Target, a DUF4258 domain-containing protein from Clostridia: MKLRFTAHAEKQLIERKLDKKLVGETVCNPERIIPQGQDVLIYQKVYKETGKEYLLRVAVKLSGDSHVVLTAYKTSKIKKYGGDKS

Starting nanobody: QVQLQESGGGLVQPGGSLRLSCAASGSTSNLGPMGWYRQAPGKQRELVAAITRGGRPQYADSVKGRFTISRDNAKNTVYLQMNSLKPEDTAVYYCTAIDSVTLTFYWGQGTQVTVSS

The predicted pose of the binder on its target:
């Protein structure tokens, strides 16, 4: 089943100026996958823009057999979420 | 398309061990994360373990220290070594994989693991 986005998630990506391509890249090639409760996984990867690092975090819900992006966001709090590369 | 085939399930006594394998076939050149979920009767499917293409594992709290996920990218195969098995580990175990080009999640058909004396 193909990765899907909620309408809310699509709106958030536009508002946050996040590229769907980058969200897809993070889900497919994460540095870490972190459980968040019973049915949500956080896929995350560190990216570098203009000399600064940020962690992209993508929340994906398992609903039946479907995987649905609920939200995605950048954060500079990389250590808080275990996002350092070491 | 990708097909996933699990093997290695069975009946084992508490404290015993099993090793699950899941081989991917078909268009496998772009597989990213792989993993294992399990589902007991009447319960929701839950994550057991996941592993990135680079080999970084993640485990559910209930299995940490007892289960080890690994993968062989040359064989497109993911493994779950299950030690110190408990009756609460009884479930159907499903393999999953993500194709990085199509953003498609695949599921295997599952293999039964039963832990009982």
């Amino acid at each position: 089943m193909k990765l899907r986005f909620t309408a809310h998630a699509e709106k958030q990506l536009i508002e946050r100026k996040l590229d769907k391509k980058l969200v897809g890249e993070t889900v497919c090639n994460p540095e870490r996958i972190i459980p968040q409760g019973q049915d949500v996984l956080i896929y995350q990867k560190v990216y570098k823009e203009t000399g600064k690092e940020y962690l992209l975090r993508v929340a994906v819900k398992l609903s039946g057999d479907s995987h649905v992006v609920l939200t995605a966001y950048k954060t500079s709090k990389i250590k808080k979420y275990g996002g350092d590369k070491s | 398309q990708v097909q996933l085939q699990e093997s290695g399930g069975g009946l084992v006594q508490p404290g015993g061990s099993l090793r699950l394998s899941c081989a991917a076939s078909g268009s496998t050149s772009n597989l990213g994360p792989m993993g294992w979920y399990r589902q007991a009767p009447g319960k929701q499917r839950e994550l057991v373990a996941a592993i990135t293409r680079g080999g970084r594992p993640q485990y559910a709290d209930s299995v940490k220290g007892r289960f080890t996920i690994s993968r062989d990218n040359a064989k497109n195969t993911v493994y779950l070594q299950m030690n110190s098995l408990k009756p609460e580990d009884t479930a159907v175990y499903y393999c999953t994989a993500i194709d990085s080009v199509t953003l498609t999640f695949y599921w295997g058909q599952g293999t039964q693991v039963t832990v009982s004396s």

The nanobody's CDR1 and CDR2 meet the target between Cys28 and Pro35. CDR3 lies along the target's N-terminus and reaches its helix at Gly24 and Cys28, while framework residues cover the target's Leu41, Leu62, Asp65 and His67. Numbering is sequential along each chain, not by an antibody scheme, and every replacement is in the binder. All structures and binding outcomes here are computed rather than measured.

## Trial 1: position 58

Is the Q58R variant predicted to be better, worse or tied with the starting design? Far worse. In CDR2, Gln58 rests against the target's Ile33 and Pro35, but with arginine no reliable complex emerges. A long, positive side chain may be unwelcome so near the target's Arg32.

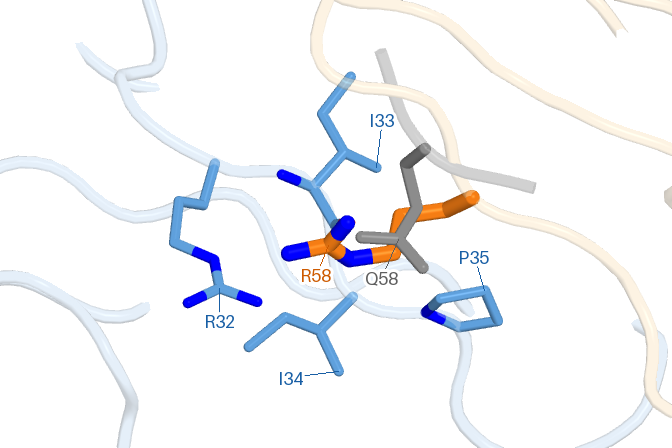
Q58R beside target Arg32, Ile33 and Pro35, with the old side chain gray, the new one orange and target residues blue. Throughout, dashed lines are the polar contacts of just the one model drawn; the text goes by what most predictions agree on, which may be fewer bonds.

## Trial 2: positions 58 and 105

Would Q58I/F105I be expected to mature affinity? No, predicted affinity erodes. Ile58 keeps glutamine's contacts with target Ile33 and Pro35. In CDR3, Ile105 retains the backbone hydrogen bond to target Met1 and touches His67, but loses phenylalanine's contact with Leu3. The missing ring is a plausible cause, though neither replacement is tested alone.

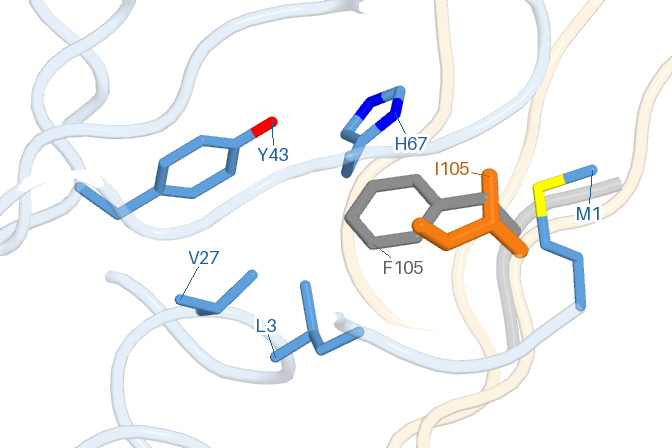
F105I among target Met1, Leu3 and His67.

## Trial 3: position 52

How should T52Y rank against the best design so far in predicted binding? Far below it. Thr52 in CDR2 sits against target Pro30, and the tyrosine variant has no dependable binding pose. The spot is probably too tight for a ring.

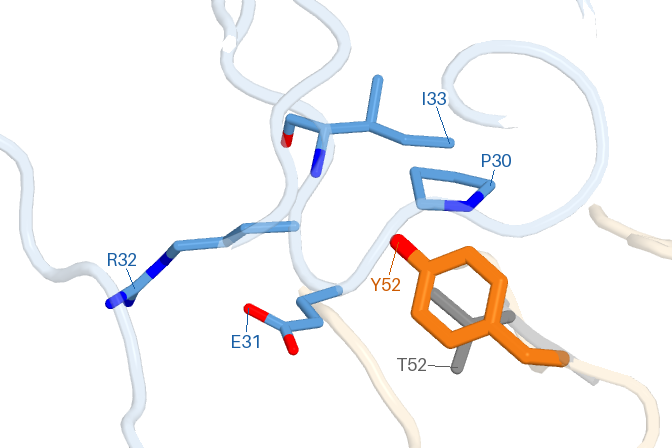
T52Y near target Pro30, Arg32 and Ile33.

## Trial 4: positions 58 and 105

Does Q58N/F105Y come out better, worse or tied? Better, by prediction, and both replacements are carried forward. The shorter Asn58 still touches target Ile33 and Pro35 and adds a hydrogen bond to the Ile33 backbone. Tyr105 preserves phenylalanine's contacts and adds a hydrogen bond to target Tyr43. Elsewhere, binder Leu47 gains a backbone bond with target Gln38. Both replacements add a polar link without giving up packing, so neither can take sole credit.

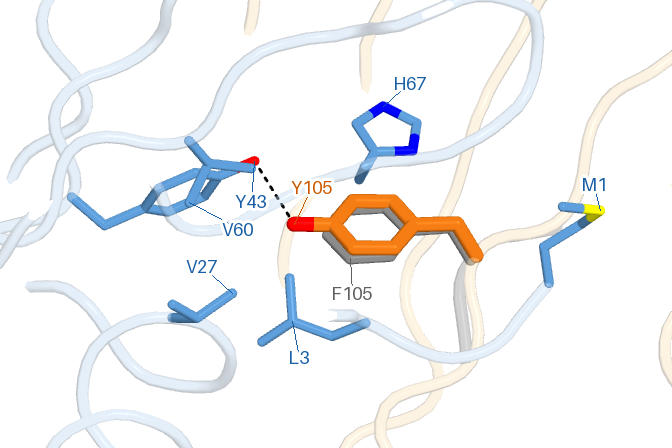
F105Y with target Met1, Leu3, Tyr43 and His67.

## Trial 5: positions 98 and 105

Would I98Q/Y105F count as affinity-maturing? No, modeled affinity falls. In CDR3, Gln98 trades isoleucine's packing on target Tyr43 for a hydrogen bond to the Val27 backbone. Phe105 lacks the hydroxyl that bonds to that same Tyr43. Loosening the hold on this tyrosine from two sides may outweigh the new bond.

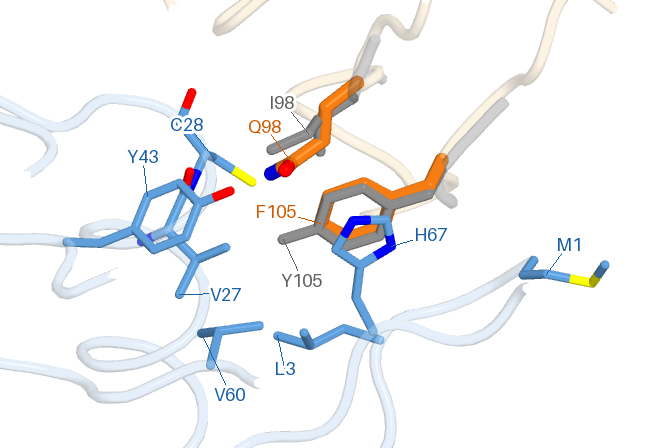
Y105F and I98Q around target Leu3, Val27, Tyr43 and His67.

## Trial 6: positions 56 and 103

Where does R56N/L103D rank against the best design so far? Below it in predicted binding. Arg56 in CDR2 lies against target Arg32, bonds to the Glu31 backbone and forms a salt bridge with Asp84, whereas asparagine only grazes Glu31. In CDR3, Asp103 keeps the backbone bond to target Leu3 and the contact with Cys28, but loses Gly24. Either the shorter reach at 56 or a charge against the helix could be responsible.

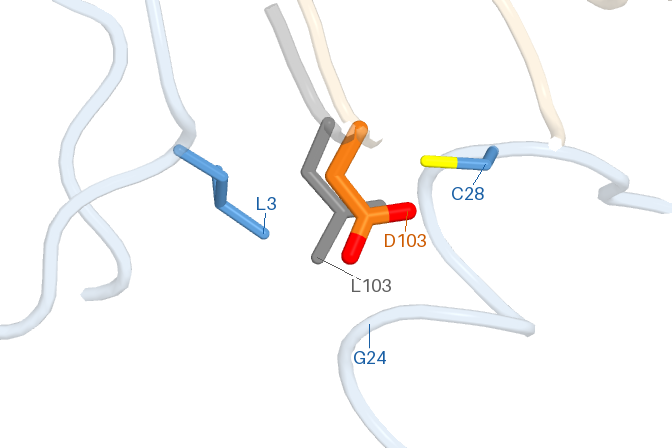
L103D beside target Leu3, Gly24 and Cys28.

## Trial 7: position 52

Is T52Y better, worse or tied when made in the design carrying Asn58 and Tyr105? Far worse, the prediction says. Thr52 now nestles against target Pro30, Arg32 and Ile33, and tyrosine again leaves no credible pose. The repeat supports the idea that space here is limited.

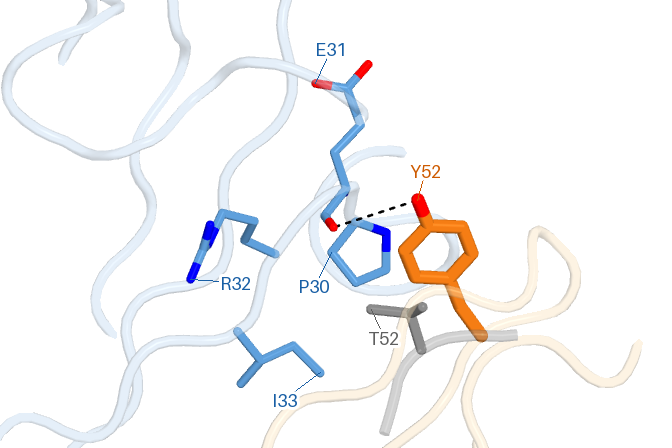
T52Y alongside target Pro30, Arg32 and Ile33.

## Trial 8: position 105

Would Y105L be expected to improve affinity? No, it lowers predicted affinity. Leucine touches only target His67, giving up the Leu3 contact and the hydrogen bonds to Met1 and Tyr43. As with isoleucine, an aliphatic side chain seems unable to span the space that a ring fills.

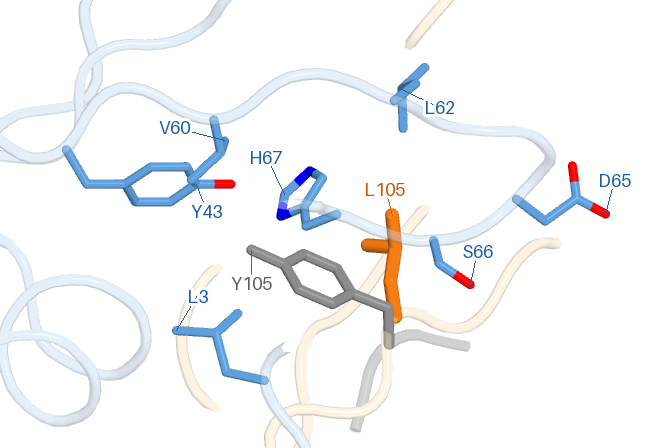
Y105L among target Leu3, Tyr43 and His67.

## Trial 9: position 51

How does I51V rank in computed binding? About level with the best design so far, and it is not kept. Ile51 in CDR2 only brushes target Ile33, and valine makes no lasting contact. This side chain appears to contribute little to the interface.

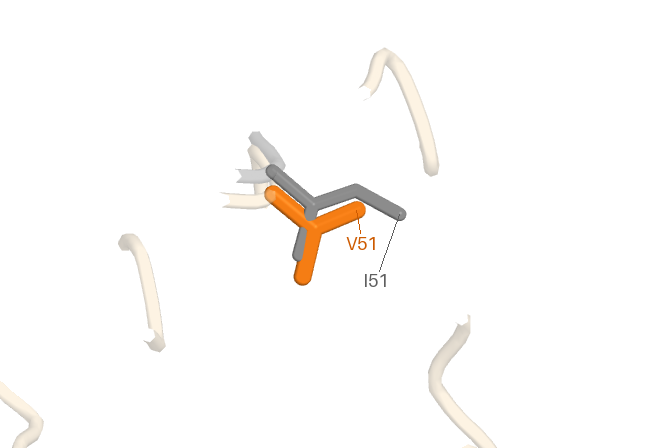
I51V, with no target residue near enough to be drawn.

## Trial 10: position 58

Does N58D score as better, worse or a tie? It is predicted to be better, and is carried forward. Aspartate keeps the packing and backbone hydrogen bond with target Ile33, loses Pro35, and gains a salt bridge with Arg32. Since its shape is nearly that of asparagine, charge is the likely benefit, which also fits the poor showing of arginine here.

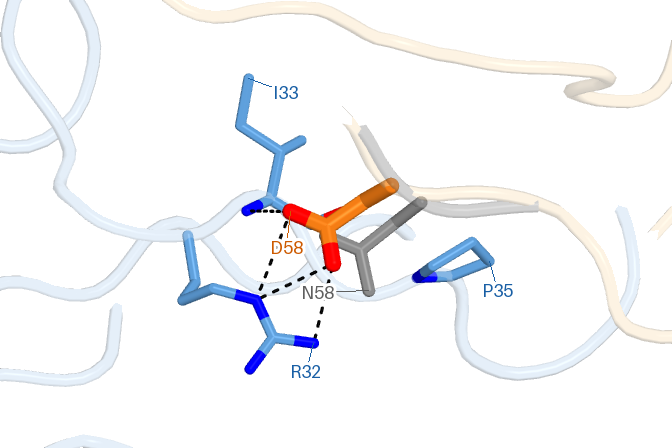
N58D beside target Arg32, Ile33 and Pro35.

## Trial 11: position 32

Would G32A mature affinity? No, computed affinity drops. Glycine and alanine at this CDR1 position both make only glancing contact with target Cys28, so direct contacts do not explain the result. Binder Ile98 shifts from target Tyr43 to Cys28 and Thr52 loses target Ile33, suggesting that the added methyl disturbs the loops.

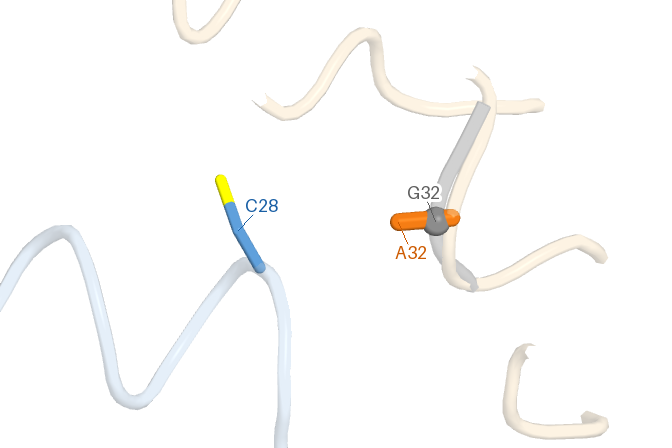
G32A next to target Cys28.

## Trial 12: position 56

Where should R56Y be placed in predicted binding? Roughly level with the best design so far, which stays unchanged. By now Arg56 merely lies against target Arg32, a like charge. Tyrosine keeps that packing, removes the charge and also touches target Ser86. Either large side chain seems acceptable at this edge.

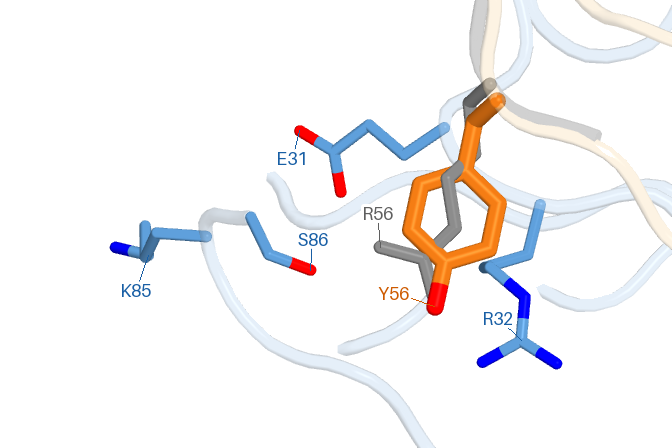
R56Y near target Arg32 and Ser86.

## Trial 13: position 104

Is T104M better, worse or tied? The model rates it worse. Thr104 in CDR3 rests on target Met1, and methionine reaches both Met1 and Lys2. The contacts offer no explanation for the decline, but touching more residues is clearly no guarantee of a gain.

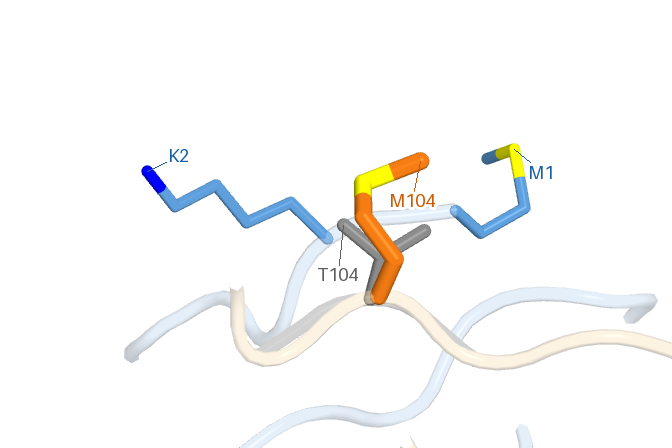
T104M against target Met1 and Lys2.

## Trial 14: position 104

Would T104N be an affinity-maturing replacement? No, predicted affinity falls sharply. Asparagine still touches target Met1, but the neighboring binder Tyr105 loses its hydrogen bond to target Tyr43. Threonine's branched side chain favors an extended backbone and may help hold this stretch of CDR3 in place.

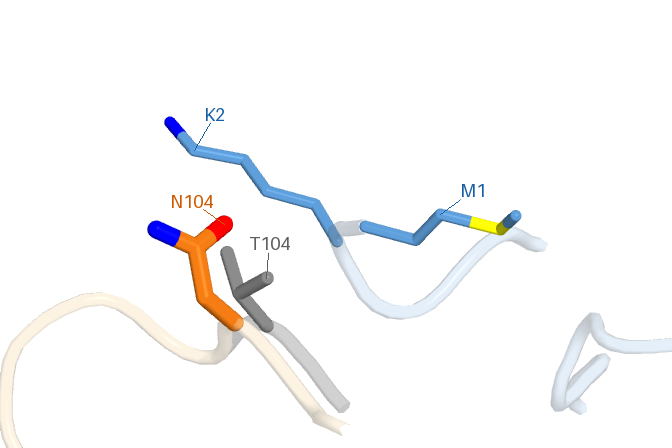
T104N beside target Met1 and Lys2.

## Trial 15: position 104

How does T104F compare with the best design so far? It ranks below it in modeled binding. Phenylalanine leaves target Met1 for Lys2, and binder Tyr105 loses target Leu3. Methionine, asparagine and phenylalanine all lack threonine's branch next to the backbone, which fits a role in shaping the loop.

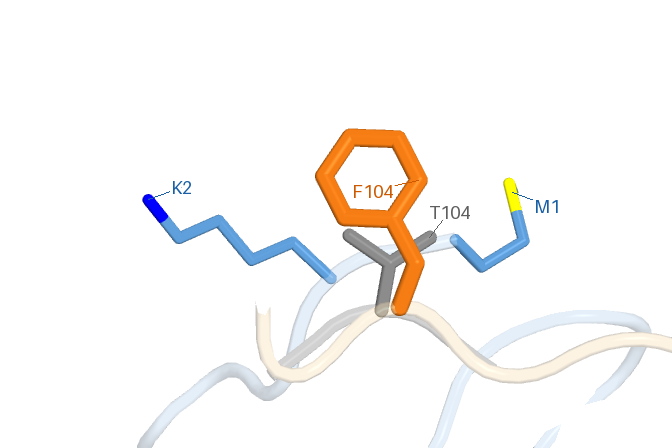
T104F near target Met1 and Lys2.

## Trial 16: position 50

Is A50V better, worse or a tie? Better in the prediction, and it is kept. Ala50 in CDR2 touches only target Ile33, while valine also reaches Leu41, probably filling a small hydrophobic gap. The surroundings adjust too. Binder Glu46 gains a hydrogen bond to target Gln38, and Asp58 regains Pro35 while losing its bond to the Ile33 backbone.

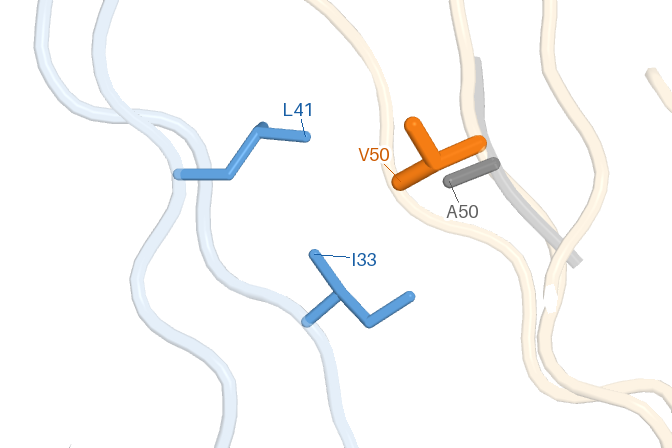
A50V with target Ile33 and Leu41.

## Trial 17: positions 32 and 105

Would G32A/Y105F be expected to mature affinity? No, predicted affinity erodes greatly. Ala32, like glycine, hardly meets target Cys28, and Phe105 gives up the hydrogen bond to target Tyr43. Binder Thr104 also loses target Met1, and Trp107 loses its bond to the Asp65 backbone. G32A alone cost less in an earlier design, which hints that the hydroxyl matters without isolating it.

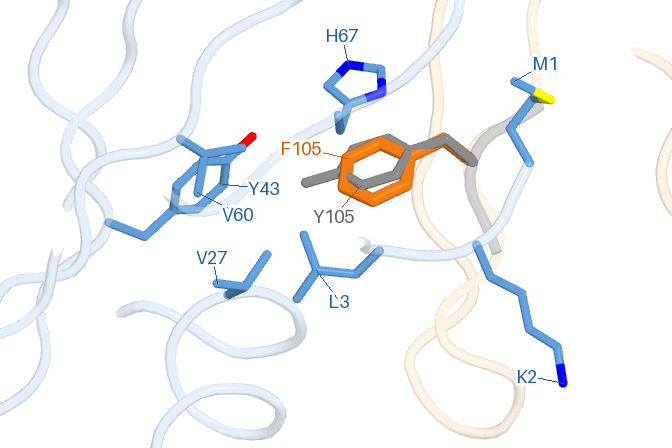
Y105F among target Met1, Leu3, Tyr43 and His67.

## Trial 18: position 52

How should T52A rank against the best design so far? Below it, as modeled. Threonine fits against target Pro30 and Ile33, which alanine scarcely reaches. With tyrosine apparently too large and alanine too small, this position seems to need an intermediate size.

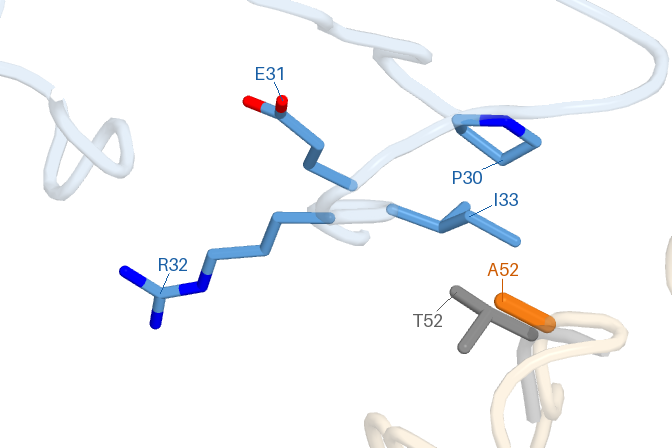
T52A near target Pro30 and Ile33.

## What the target wants

The best design overall carries A50V/Q58D/F105Y and is predicted to bind far better than the start, with a confidently modeled interface.

Final nanobody: QVQLQESGGGLVQPGGSLRLSCAASGSTSNLGPMGWYRQAPGKQRELVAVITRGGRPDYADSVKGRFTISRDNAKNTVYLQMNSLKPEDTAVYYCTAIDSVTLTYYWGQGTQVTVSS

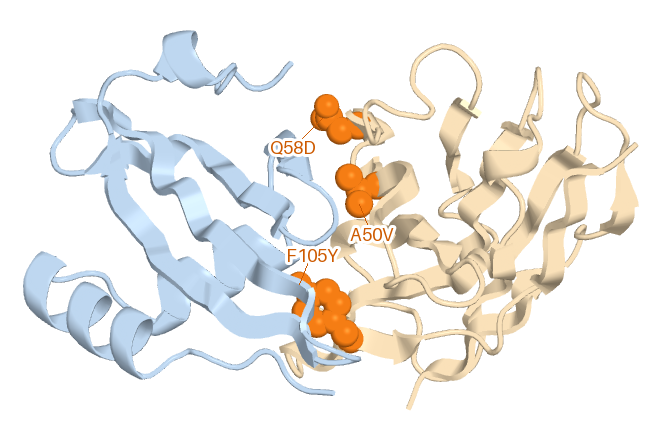
The final complex, with the target pale blue, the binder pale orange and the side chains that differ from the start as orange spheres.

In CDR2, the predictions favor close fit and complementary charge: valine at 50 against target Ile33 and Leu41, threonine at 52 against Pro30 and Ile33, and aspartate at 58 paired with Arg32. Binder positions 51 and 56 tolerate valine and tyrosine, respectively.

In CDR3, they favor tyrosine at 105, whose ring lies against target Leu3 and His67 and whose hydroxyl reaches Tyr43, with threonine beside it at 104. Backbone bonds from binder 103 and 105 hold the target's N-terminus. Hydrophobic Ile98 and Leu103 cover target Cys28, although their polar replacements were tried only in pairs. The framework contacts remain untested, including Leu47 on target Pro35 and Leu41, Arg45 with Asp65, and Trp107 on Leu62 and His67.

The predictions argue against arginine at 58, a bulky or very small residue at 52, an aliphatic side chain at 105, and giving up the binder's Gly32 or Thr104.